# Variants of a nanobody against CutA

The target was the bacterial divalent-cation tolerance protein CutA.

Target sequence: MTRSTPKSPIVLAWTSCPDQAGAQAIAATLVGERLAACVNRIGGVSSTYFWDGRLQEDAEVLLVMKTTAARLPDLKARLLTLHPYELPELIAVEVVGGNESYLDWVRQGVALPNEALANED

Starting nanobody, numbered sequentially along the chain: EVQLVESGGGVVQPGGSLRLSCAASGFTSKSAKYSWVRQAPGKGPEWVSSIYVSLGLILYADSVKGRFTISRDNSKNTLYLQMNSLRPEDTALYYCAKETWLTHPRIYYSSQGTLVTVSS

All structures and outcomes described here were predicted by computer, and binding was never measured.

## Trial 1: L55R

Predicted binding was far weaker with L55R than with the starting design, the first parent. The binder's L55 had rested against target residues G22, A25 and L82, all in helices, whereas the arginine variant could not be placed reliably. This nonpolar patch probably offered neither room for a long side chain nor a partner for its charge.

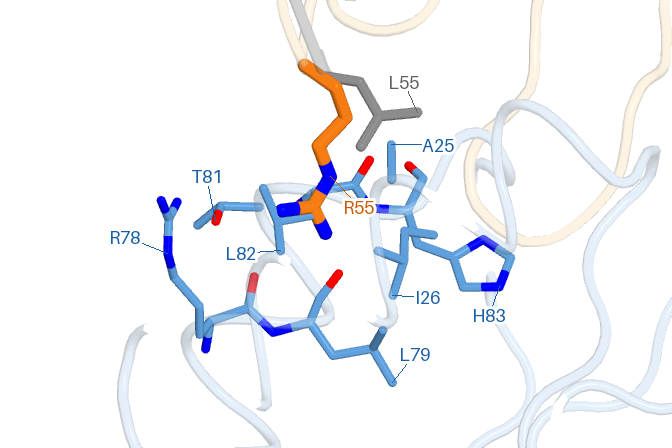
L55R laid onto the parent's pose, with the old side chain in gray, the new one in orange and target residues, including A25, I26 and L82, in blue. Each close-up shows one of several predicted models, with close polar atoms joined by dashes; a bond that most other predictions lack is treated as absent in the text.

## Trial 2: H104W

H104W was predicted to be severely damaging. In the parent, H104 lay against target Y49 and E60 and formed a hydrogen bond to E60. With tryptophan, no dependable binding mode emerged. The larger ring may have been unable to fit beside the tyrosine while presenting its NH to the carboxylate.

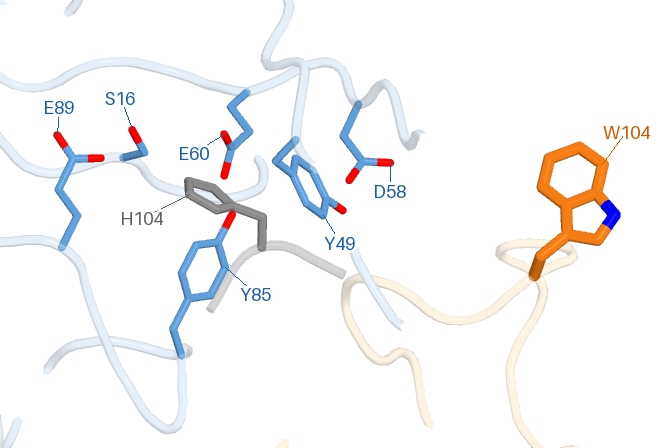
H104W laid onto the parent's pose, near target Y49, D58, E60 and Y85.

## Trial 3: S31W

S31W made predicted binding stronger, and the variant became the parent. Serine had touched only target P84. Tryptophan extended along P84, Y85 and E86 and formed a hydrogen bond to the backbone of Y85. Elsewhere, binder Y52 gained contact with target G22, while binder S29 lost its hydrogen bond to target E86. Broader coverage of the target loop appeared to outweigh that loss.

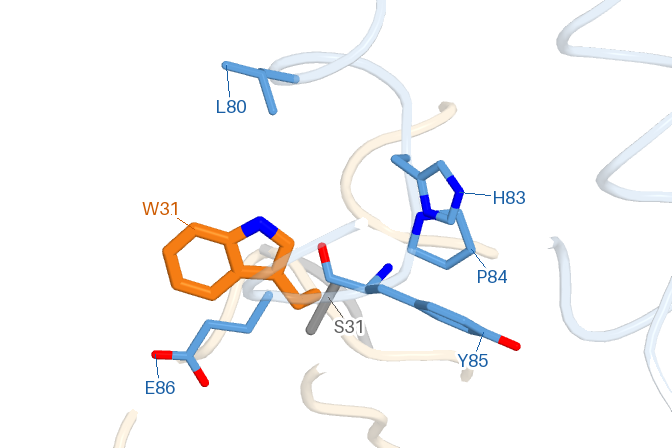
S31W beside target P84, Y85 and E86.

## Trial 4: L102I

L102I left predicted binding essentially unchanged, so the parent was retained. Isoleucine gave up leucine's packing against target E86 and L87, but kept the contact with target W51 and the backbone-to-backbone hydrogen bonds with E86 and L87. Such bonds involve no side-chain atoms, which may explain why the altered branching mattered little.

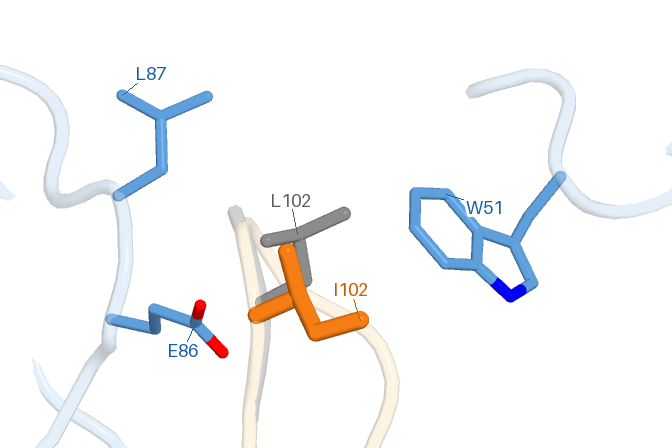
L102I with target W51, E86 and L87.

## Trial 5: K33D

With K33D, predicted binding was much weaker. The parent's K33 formed a salt bridge with target D19, and the variant had no convincing placement on CutA. Aspartate would both remove that attraction and bring a like charge toward D19, a plausible reason for the large effect.

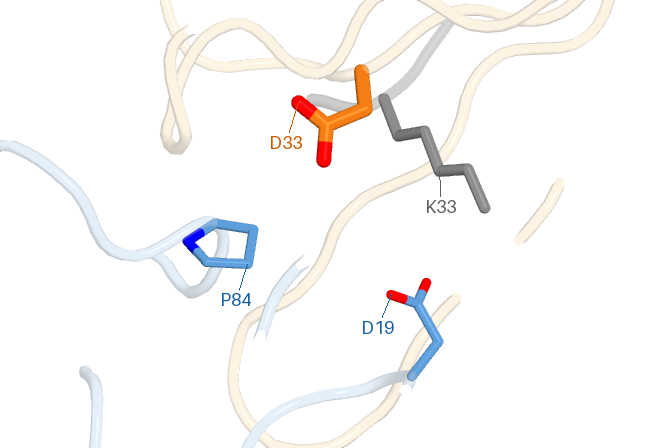
K33D laid onto the parent's pose, with target D19 and P84.

## Trial 6: S54R

The edit S54R was predicted to be damaging. The parent's serine formed hydrogen bonds to the backbone of target L82 and H83, where a helix gives way to a loop. Arginine bonded instead to the backbone of L80 and T81 and leaned against T81. Its longer reach apparently supplied only a partial substitute for the short serine link.

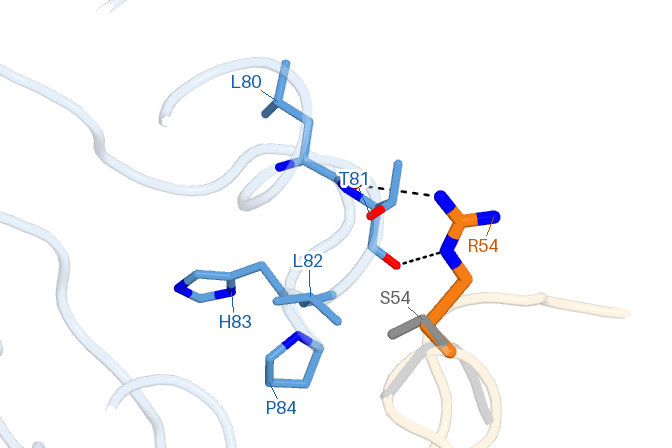
S54R alongside target L80, T81, L82 and H83.

## Trial 7: S54G

S54G weakened predicted binding greatly. Glycine lost the hydrogen bonds to target L82 and H83 and merely grazed T81. Binder W31 also changed partners, leaving target Y85 and E86 to bond with the backbone of T81 and H83. The serine hydroxyl may therefore have helped to position neighboring parts of the binder, although glycine's flexibility could also have contributed.

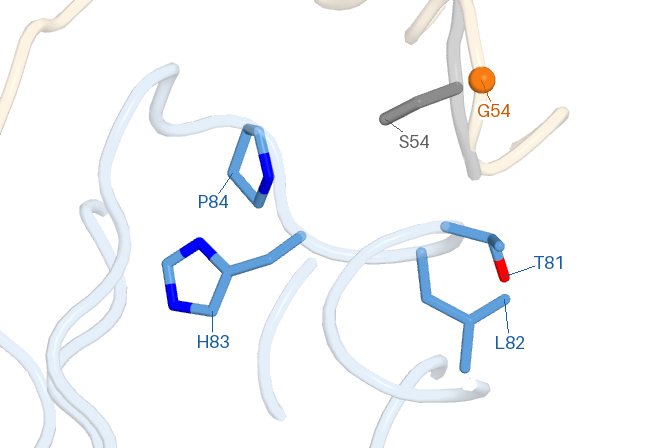
S54G with target T81, L82, H83 and P84.

## Trial 8: Y52F

Predicted binding was far weaker after Y52F. The parent's tyrosine contacted target D19 and G22 and formed a hydrogen bond to D19, while the variant's position on the target was uncertain. Phenylalanine keeps the ring and lacks only the hydroxyl, which pointed to that hydrogen bond as an important anchor.

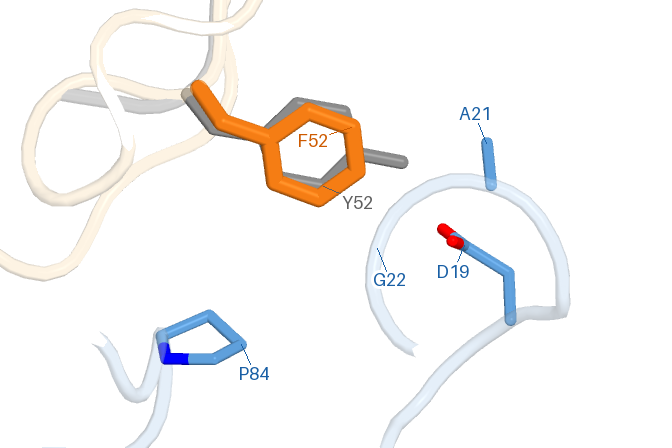
Y52F near target D19, A21 and G22.

## Trial 9: H104K

H104K gave weaker predicted binding than the parent. In place of histidine's hydrogen bond to target E60, lysine formed salt bridges with D58 and E60, and it lay against target Y49, W51 and Y85. Binder T103 and P105 gained contacts with target W51 and Q56, respectively. However, binder L102 lost its packing against target W51 and E86, along with its backbone hydrogen bond to E86. The new charge pairs seemed to cost more in disturbance to the binder loop than they returned.

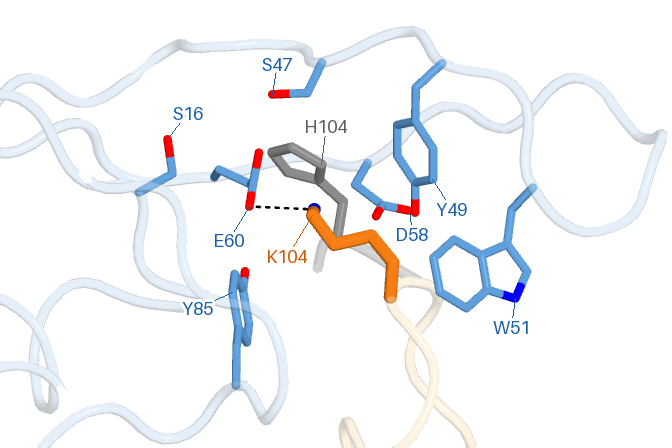
H104K among target Y49, W51, D58, E60 and Y85.

## Trial 10: S54I

S54I was predicted to be highly damaging. Serine had bonded to the backbone of target L82 and H83, and no trustworthy complex was obtained with isoleucine. Its branched, nonpolar side chain cannot make those bonds. Together with the glycine and arginine variants, this suggested that the site needed a hydrogen-bond donor, preferably a small one.

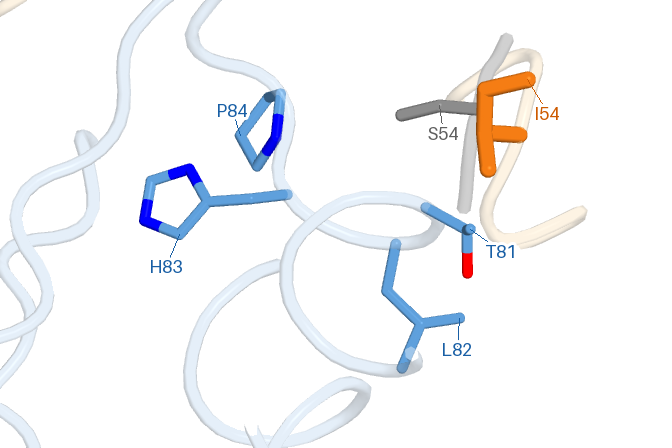
S54I beside target T81, L82 and H83.

## Trial 11: P105H

P105H was predicted to be advantageous, making S31W + P105H the new parent. Proline had rested against target Y49 and W51. Histidine preserved both contacts, added side-chain hydrogen bonds to both residues and bonded to Y49 through its own backbone. Binder T103 also gained a hydrogen bond to the backbone of target L87. Unlike proline, histidine has a backbone NH and a polar ring, which probably let it engage the polar groups of these aromatic residues without sacrificing packing.

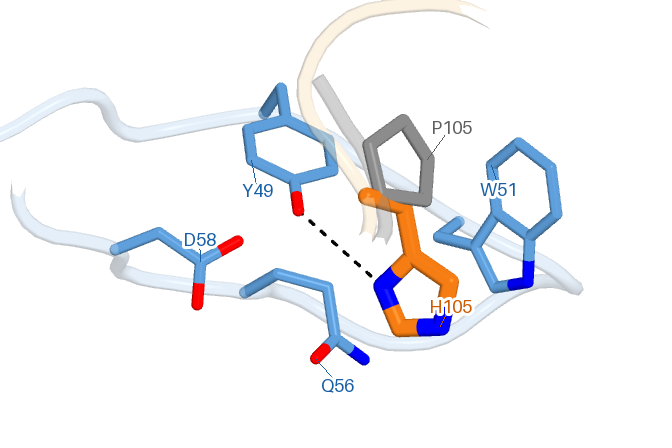
P105H with target Y49, W51, Q56 and D58.

## Trial 12: L59V

Predicted binding was about the same with L59V, and the edit was not carried forward. Both leucine and valine only brushed target A21. At this peripheral position, a shorter side chain presumably had little contact to lose.

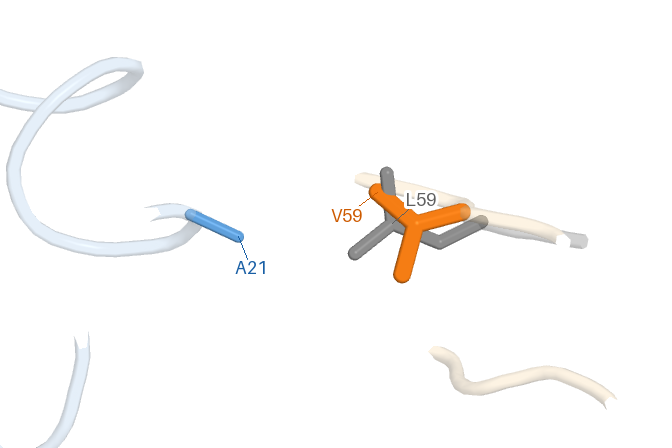
L59V near target A21.

## Trial 13: L102K

L102K was predicted to be tolerated, with no gain to displace the parent. Lysine kept the packing against target W51 and E86 and the backbone hydrogen bonds with E86 and L87. It added a salt bridge to E86 but lost the packing against L87, and binder S54 lost its bond to target H83. As with isoleucine, the preserved backbone pairing seemed to matter more than the identity of the side chain.

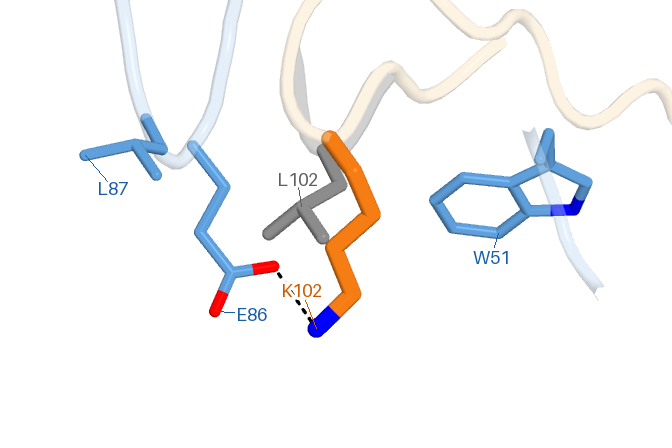
L102K beside target W51, E86 and L87.

## Trial 14: W31E

W31E made little difference to predicted binding, and the parent stood. Glutamate held no lasting contact with the target, whereas tryptophan had covered P84, Y85 and E86. Binder S54 lost its bond to target H83, and binder L57 and L102 lost packing against target A25 and L87, respectively. Neighbors may have compensated: binder S29 regained its hydrogen bond to target E86, and binder K30 bonded to the backbone of target L80 and H83.

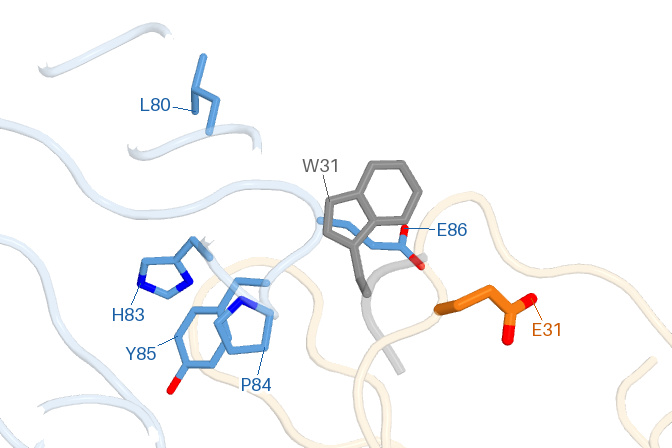
W31E with target L80, H83, P84, Y85 and E86.

## Trial 15: W31L

W31L was predicted to be tolerated, leaving the parent in place. Leucine touched target P84 and E86 but lacked tryptophan's packing and hydrogen bond at Y85. Binder S54 lost its bond to target H83, and binder L102 and T103 no longer packed against target L87. New contacts, from binder Y52 to target P84 and from binder L59 to target A21, may have offset these losses, though the contacts alone did not clearly explain the even result.

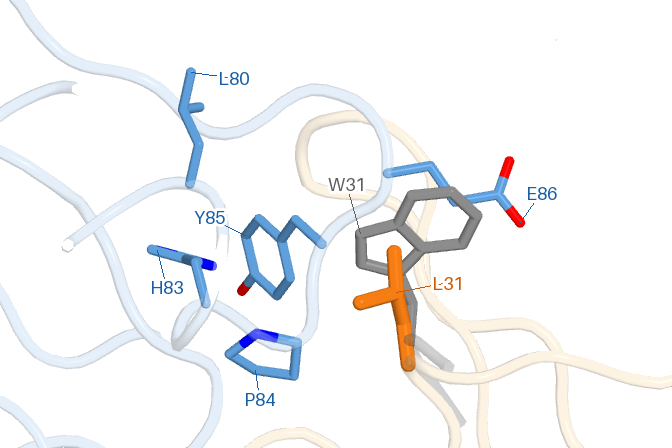
W31L alongside target P84, Y85 and E86.

## Trial 16: W31K

With W31K, predicted binding was stronger, and the edit was kept. Like tryptophan, lysine lay along target P84, Y85 and E86 and bonded to the backbone of Y85. It also reached the backbone of target L80 and H83, while binder L102 lost its packing against target E86. The flexible chain probably preserved coverage of the loop while delivering an ammonium group to carbonyl oxygens at the end of the helix, a setting that generally suits positive charge.

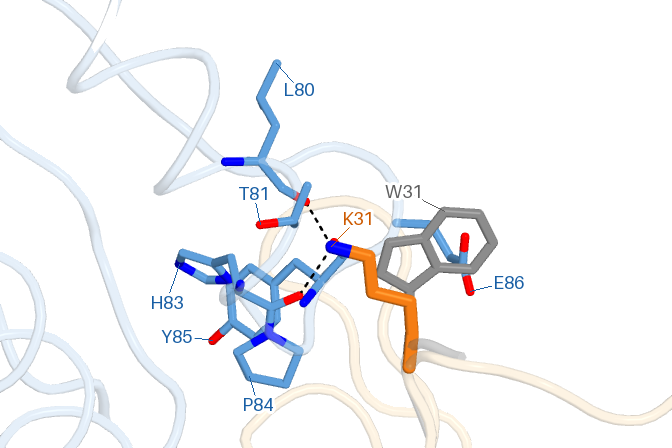
W31K among target L80, H83, P84, Y85 and E86.

## The design with S31K + P105H

The best design of the series differed from the start by S31K + P105H, with position 31 having passed through tryptophan. Its predicted binding was far stronger than that of the starting nanobody, and its interface was modelled with confidence.

Final sequence: EVQLVESGGGVVQPGGSLRLSCAASGFTSKKAKYSWVRQAPGKGPEWVSSIYVSLGLILYADSVKGRFTISRDNSKNTLYLQMNSLRPEDTALYYCAKETWLTHHRIYYSSQGTLVTVSS

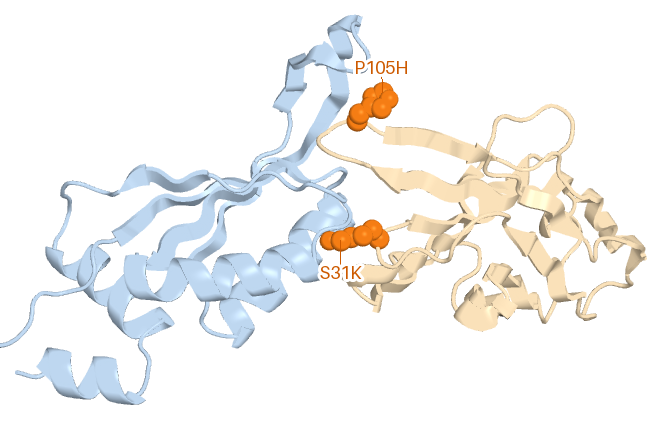
The whole final complex, with the target in pale blue, the binder in pale orange and the side chains changed by S31K + P105H as orange spheres.

## What CutA asked of a binder

The predictions favored well-placed hydrogen bonds to the target backbone from L80 to L87. Lysine served best at binder position 31, where it combined these bonds with packing, and serine served best at position 54. Binder W101 and L102 paired with this stretch through their own backbones. Position 102 accepted isoleucine or lysine, while W101 was never varied.

Around target Y49, W51 and E60, the predictions favored histidine at binder positions 104 and 105, a compact ring able both to pack and to form hydrogen bonds. Target D19 was best met by a positive charge at binder position 33 and a tyrosine hydroxyl at 52. The nonpolar patch of target G22, A25, I26 and L82 suited leucine at binder position 55.

The edits to avoid, on these predictions, were those that brought charge to that patch, placed an acid opposite target D19, removed the hydroxyl from binder position 52 or 54, or put a bulkier or longer side chain at binder position 104.